# Tuning a minibinder against a 2Fe-2S ferredoxin-type protein

The target is a 2Fe-2S ferredoxin-type domain-containing protein from Bacteria candidate phyla.

Target sequence: MSHVMFHYNGQKKVVEGKEGETLLNIAINNAIPMEHACGGNGFCTTCMCKVKNGMEHCSKRNDREENMGITKDPYRLGCQTRVNGTGDVVVEVTD

Starting binder sequence: WSESDYRFSPREIRLLEEIARRFPNRAFRDLVRAIKQGSAEAMERFLRKHPNYFSEFSLRRELRNLKLVLRELMQ

Modelled complex:
């Protein structure tokens, strides 16, 4: 069992993240505002976030992120980043 | 619209064109065309063409995020 701490709008919320869930779905399921204009399909950057801690507990960057140019820490696409269940992750929802 | 919201440099525009070629999406390609036009009117036309994809709020966020992505690519 892993937990995700979301920082958003000056707030913090710690929620449970199940192995294989995307950061976007975890945020939606816990009423944390994360923009997803393209519906979570990786065709835009509105779900871009910063993984401030625990990047090693996230999935490897995929082709959608790399093709969009999101290739450097701490930036990930929230709809394309899955928690591995191997540890805790701290995510800043950029605004 | 502030001009800084939609103004991109020629180098940034070339990088956006390259991104659009790598996995083309119609709305993203249209966004890159609007960026090349470089005006508030172009942004408004883009929003009218894609009303179910971007709101004005989400488009502003997209443009801000693209600038961050491009900055990292240019180092």
């Amino acid at each position: 069992m892993s937990h995700v701490m979301f920082h958003y709008n000056g707030q913090k919320k710690v929620v449970e993240g199940k192995e294989g869930e995307t950061l976007l779905n975890i945020a939606i399921n816990n009423a944390i505002p994360m923009e997803h204009a393209c519906g979570g399909n990786g065709f835009c950057t509105t779900c871009m976030c910063k993984v401030k801690n625990g990047m090693e507990h996230c999935s490897k960057r995929n082709d959608r992120e790399e093709n969009m140019g999101i290739t450097k820490d701490p930036y990930r696409l929230g709809c394309q980043t899955r928690v591995n269940g191997t540890g805790d992750v701290v995510v800043e929802v950029t605004d | 619209w502030s001009e800084s919201d939609y103004r991109f440099s020629p180098r940034e525009i070339r990088l956006l064109e390259e991104i659009a070629r790598r996995f083309p999406n119609r709305a993203f390609r249209d966004l890159v065309r609007a960026i090349k036009q470089g005006s508030a009117e172009a942004m408004e036309r883009f929003l009218r063409k894609h009303p179910n994809y971007f709101s004005e709020f989400s488009l502003r966020r997209e443009l801000r995020n693209l600038k961050l992505v491009l900055r990292e690519l240019m180092q």

Every structure and binding effect described here is computed rather than measured.

## Along the binder's fourth helix

The first trial changes binder Phe57 to Ser and Glu62 to Asp. With both, predicted binding comes out about equal to the starting design, which remains the reference. Ser57 gives up the ring's contact with target Glu35. Asp62 still hydrogen-bonds to target Thr45, but loses the Cys44 contact and the bond to Thr46's backbone. Binder Leu66 settles against Thr45, perhaps compensating.

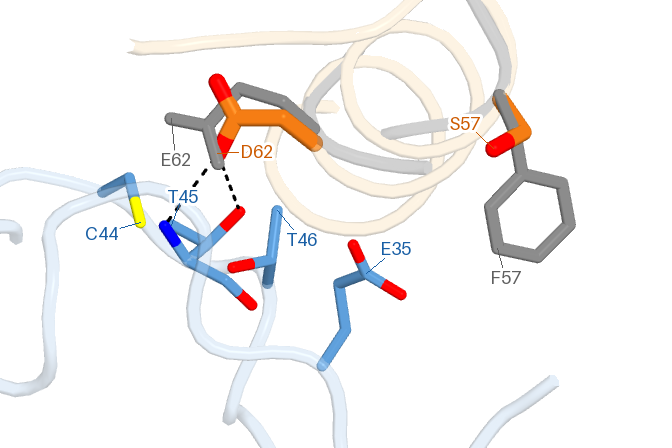
Phe57 to Ser and Glu62 to Asp near target Glu35, Cys44, Thr45 and Thr46, with old side chains gray, new ones orange and target residues blue. Here and below, any dashes link polar atoms that lie close in one sampled model; some don't hold up in repeat predictions, and the text doesn't count them.

It would seem that changing Leu68 to Ile leaves predicted affinity higher. Leucine rests on target Met48, while isoleucine touches both Met48 and Tyr75. Branching closer to the backbone may fit this patch better. The Ile68 design becomes the reference.

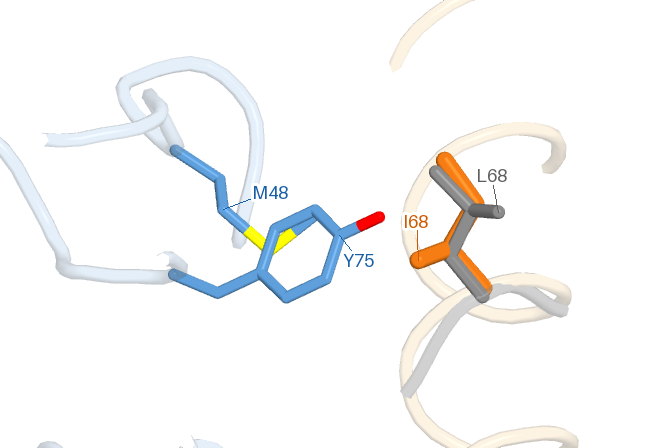
Leu68 to Ile beside target Met48 and Tyr75.

The Asn65 to Tyr variant's modelled grip is far looser than the reference's. Asparagine hydrogen-bonds to the backbone of target Thr45 and nestles against Thr45 and Met48. The tyrosine variant cannot be placed reliably, so crowding by the large ring is only a guess.

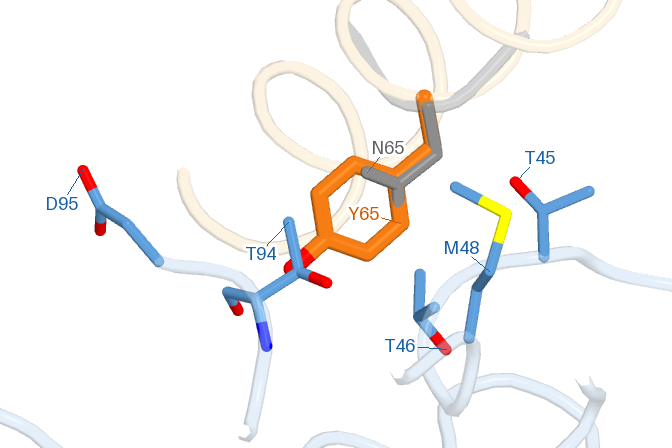
Asn65 to Tyr near target Thr45, Met48 and Thr94.

Think of Leu66 to Phe as a downgrade to predicted binding. Leucine only grazes target Thr45 and Met68, whereas phenylalanine presses against Thr45. Binder Tyr53 and Glu62 also gain contacts, so the contacts alone do not explain the decline.

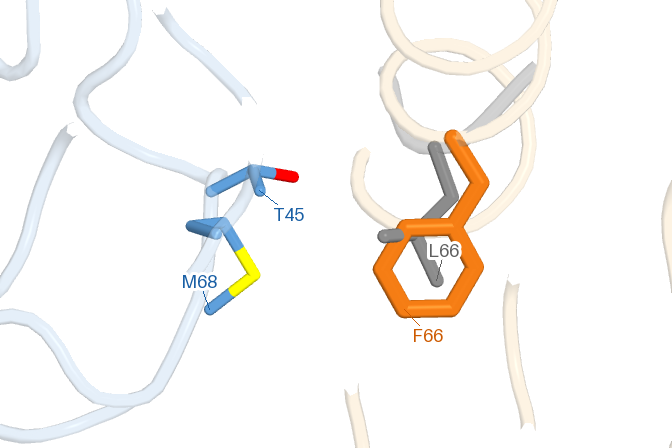
Leu66 to Phe beside target Thr45 and Met68.

With Ile68 to Thr, computed binding comes out about level with the reference. Threonine keeps both target partners, Met48 and Tyr75. Like isoleucine, it branches at its first side-chain carbon, suggesting that shape matters more here than greasiness. Ile68 stays.

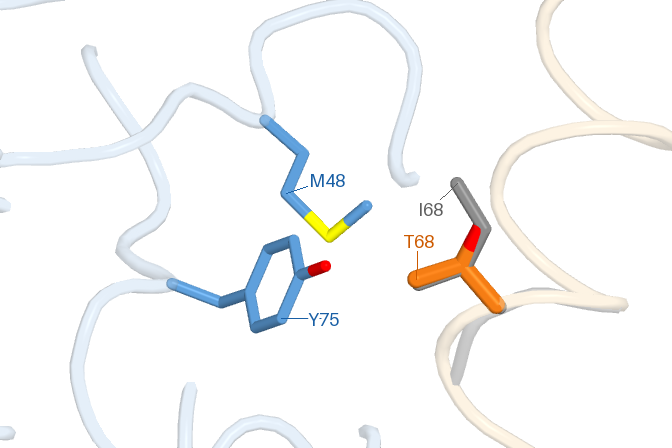
Ile68 to Thr beside target Met48 and Tyr75.

It would seem that pairing Glu62 to Arg with Asn65 to His leaves expected affinity far lower. Both original residues hydrogen-bond to target Thr45, and the variant yields no trustworthy bound structure. Charge reversal or added bulk could be responsible, but this trial cannot separate the two changes.

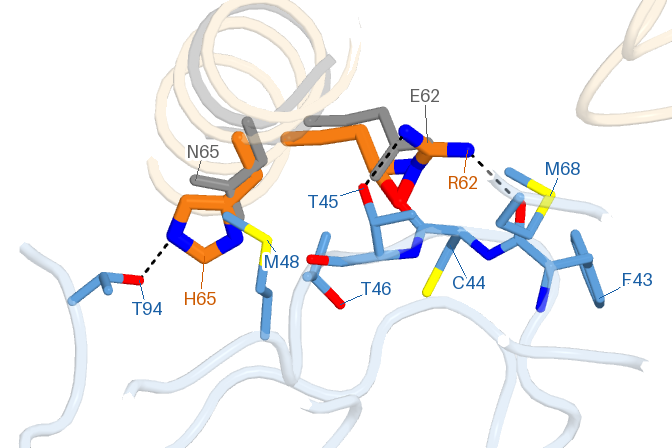
Glu62 to Arg and Asn65 to His around target Cys44, Thr45, Thr46 and Met48.

When binder Arg64 changes to Lys, the predicted grip is hardly tighter or looser than before. Either long, positive side chain donates a hydrogen bond to the backbone of target Asp95, which probably explains the tie. The reference keeps arginine.

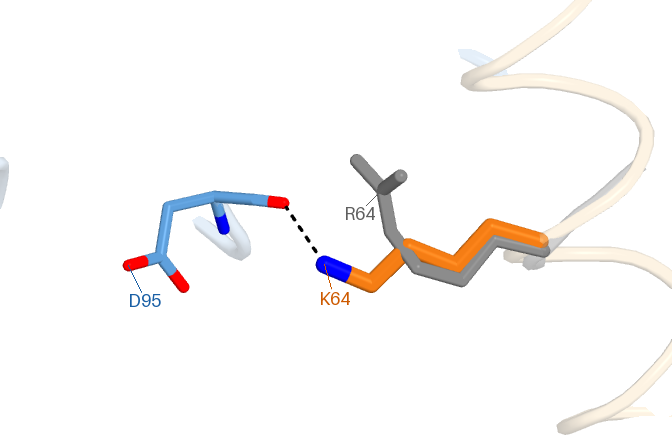
Binder Arg64 to Lys beside target Asp95.

Think of Leu73 to Tyr as a step down in modelled binding. Leucine lies against target Gly69, while tyrosine finds no lasting contact. Glycine has no side chain, and its exposed backbone may accommodate leucine more easily than a rigid ring.

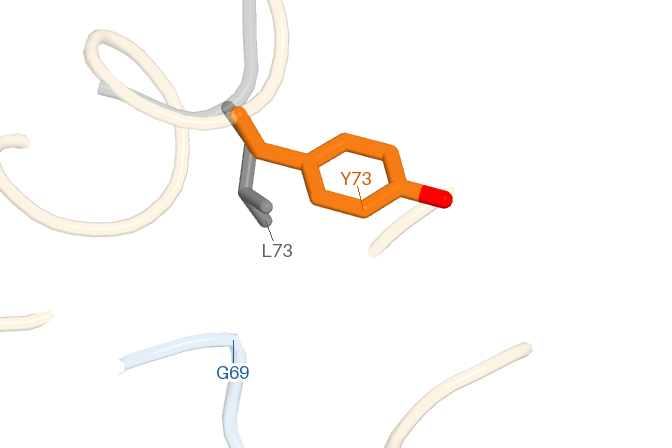
Leu73 to Tyr near target Gly69.

## The binder's loops and the neighboring helix

The next trial combines Phe23 to Asn with Tyr53 to Val, and predicted binding comes out far stronger than for the reference. Phe23 touches target Phe43, Asn67 and Met68, whereas Asn23 concentrates on Phe43 and adds a hydrogen bond to its backbone. In another binder loop, position 53 trades target Cys38 for Ala37.

Binder Pro24 also meets target Phe43 and Glu62 rests against Thr46, although Arg61 loses a bond to the target's Asp95 backbone. Smaller side chains may let the loops seat better, but neither change can take sole credit. Both enter the reference.

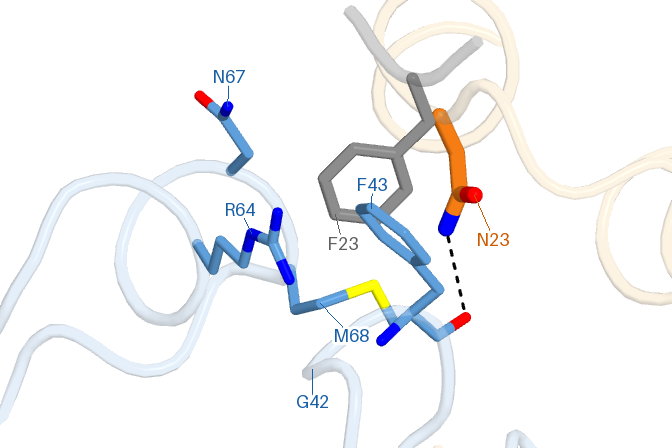
Phe23 to Asn near target Phe43, Asn67 and Met68.

It would seem that Glu62 to Thr leaves computed affinity much lower. From the fourth helix, glutamate touches target Cys44, Thr45 and Thr46, hydrogen-bonding to both threonine backbones and the Thr45 side chain. Thr62 bonds to Thr45 only through its own backbone, and binder Asn23 loses hold of target Phe43. A short, neutral side chain apparently cannot replace the carboxylate.

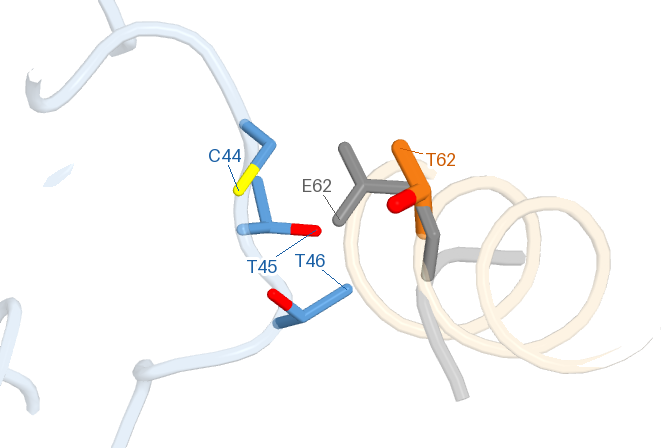
Glu62 to Thr beside target Cys44, Thr45 and Thr46.

The Phe54 to Lys variant's predicted grip is far looser than before. The loop phenylalanine covers target Ala37, but lysine has no stable partner, and binder Val53 loses Ala37 too. A new hydrogen bond from binder Ser58 to target Glu35 seems poor compensation for that nonpolar packing.

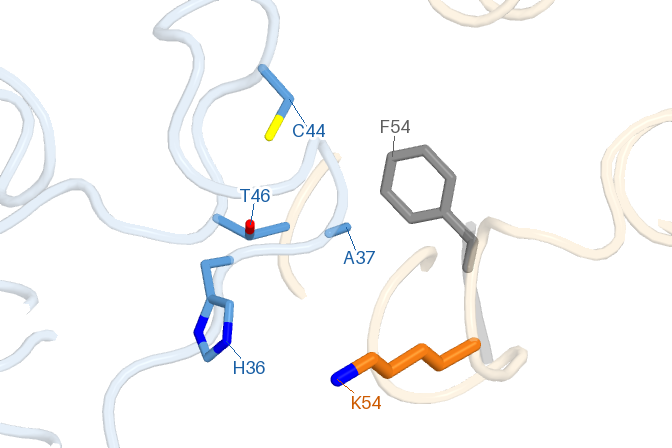
Phe54 to Lys near target His36, Ala37 and Cys44.

Think of Leu73 to Phe, back on the helix, as a large downgrade to expected binding. The ring leaves target Gly69 for Lys72 and Tyr75, while binder Asn65, Val69 and Glu72 all shed contacts. Both aromatic replacements thus abandon Gly69, suggesting that rings fit poorly here.

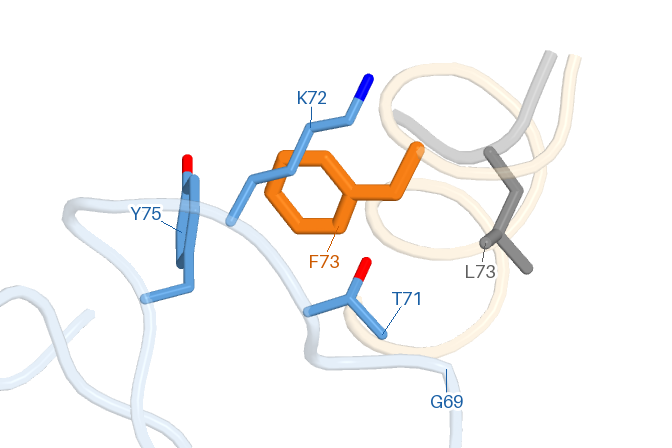
Leu73 to Phe among target Gly69, Lys72 and Tyr75.

With Asn23 to His, modelled binding comes out weaker than for the reference. Histidine preserves the packing and backbone hydrogen bond at target Phe43, but binder Arg22 loses its bond to the backbone of target Asn67. The larger side chain may nudge its neighbor out of position.

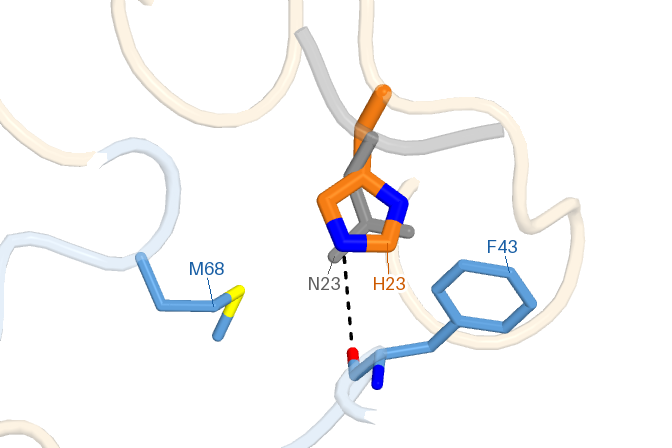
Asn23 to His near target Phe43 and Met68.

It would seem that Asn65 to Ser leaves predicted affinity far lower. Serine still hydrogen-bonds to target Thr45, but lacks the Met48 contact and Thr94 hydrogen bond that asparagine makes in the current reference. Binder Val53 also slips off target Ala37. Alongside the tyrosine result, this suggests a site sized for a medium polar side chain.

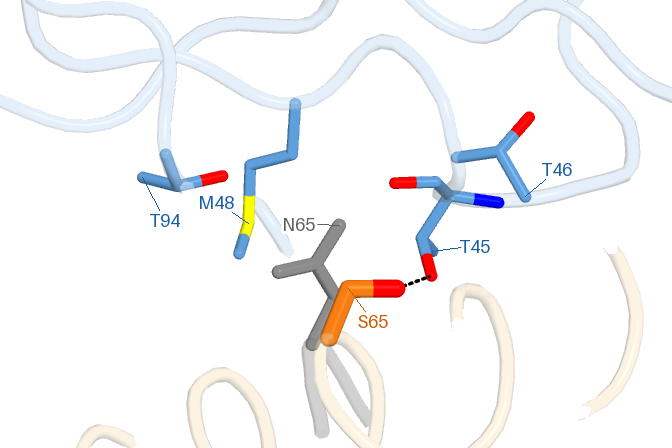
Asn65 to Ser among target Thr45, Met48 and Thr94.

The variant combining binder Val53 to Leu and Arg64 to Gln has a much looser computed grip. Position 53 moves from target Ala37 to Cys38, the residue tyrosine also touches, and Gln64 drops the bond to target Asp95. Binder Asn23 and Pro24 both leave target Phe43. Extra bulk in the loop, the lost positive charge, or both could be to blame.

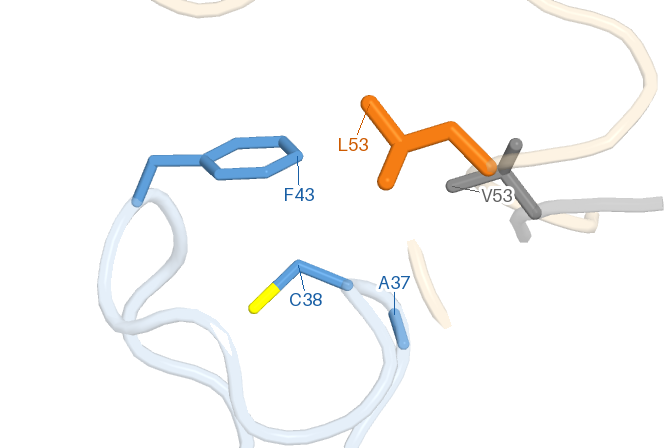
Val53 to Leu near target Ala37, Cys38 and Phe43.

Think of Asn25 to Tyr as a neutral change for predicted binding. This loop position keeps its contact with target Phe43 and adds Cys38, but the extra contact brings no clear benefit. Asn25 stays in the reference.

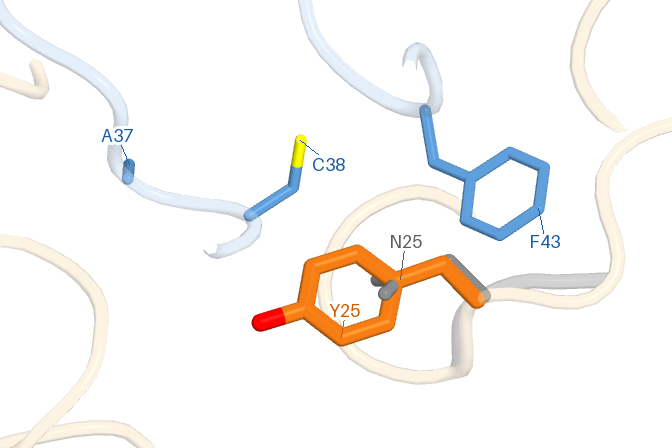
Asn25 to Tyr near target Ala37, Cys38 and Phe43.

## Beside the target's Thr94 and Asp95

With Arg61 to Lys, on the binder's fourth helix, modelled binding comes out stronger than for the reference. Lysine keeps a positive charge against the acidic target residues Glu35 and Asp95, and still bonds to Thr94's backbone. It gives up arginine's contact with target Thr46 and bond to the Thr94 side chain, so the contacts offer no clear reason for the gain. Lys61 is carried forward.

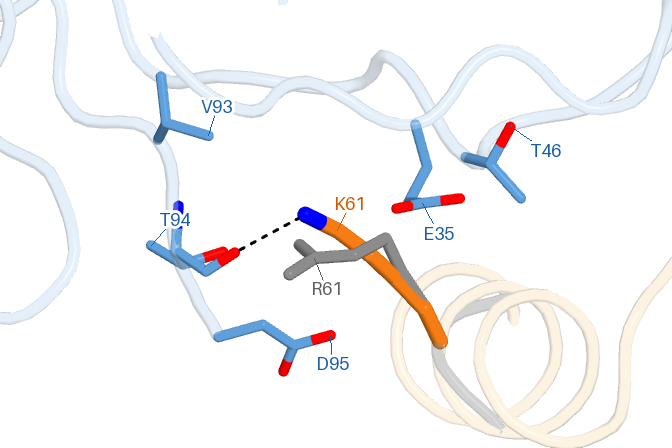
Arg61 to Lys among target Glu35, Thr46, Thr94 and Asp95.

## The whole interface

The best design carries Phe23 to Asn, Tyr53 to Val, Arg61 to Lys and Leu68 to Ile. It is predicted to bind far better than the start, with a confidently modelled interface.

Final binder sequence: WSESDYRFSPREIRLLEEIARRNPNRAFRDLVRAIKQGSAEAMERFLRKHPNVFSEFSLRKELRNLKIVLRELMQ

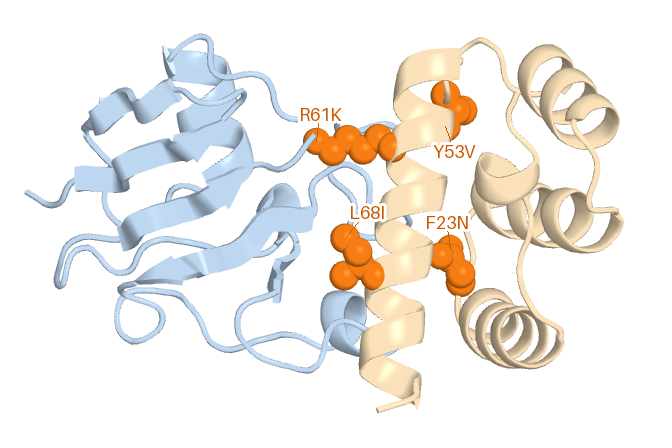
The final complex, with the target pale blue, the binder pale orange and side chains that differ from the start as orange spheres.

The predictions favor a polar center facing target Thr45 and Thr46, built from asparagine at binder position 65 and a carboxylate at 62 (glutamate, though aspartate is tolerated in a paired change). Near target Asp95, they prefer lysine at 61 and accept arginine or lysine at 64.

Around that center, they favor isoleucine or threonine at 68 against target Met48 and Tyr75, and leucine at 73 against Gly69. In the binder's loops, they favor Phe54 on target Ala37, along with the compact pairing of Asn23 at target Phe43 and Val53 at Ala37. Position 25 accepts asparagine or tyrosine.

The same predictions argue against aromatic rings at 66 and 73, histidine at 23, lysine at 54, threonine at 62, and either shrinking 65 to serine or enlarging it to tyrosine.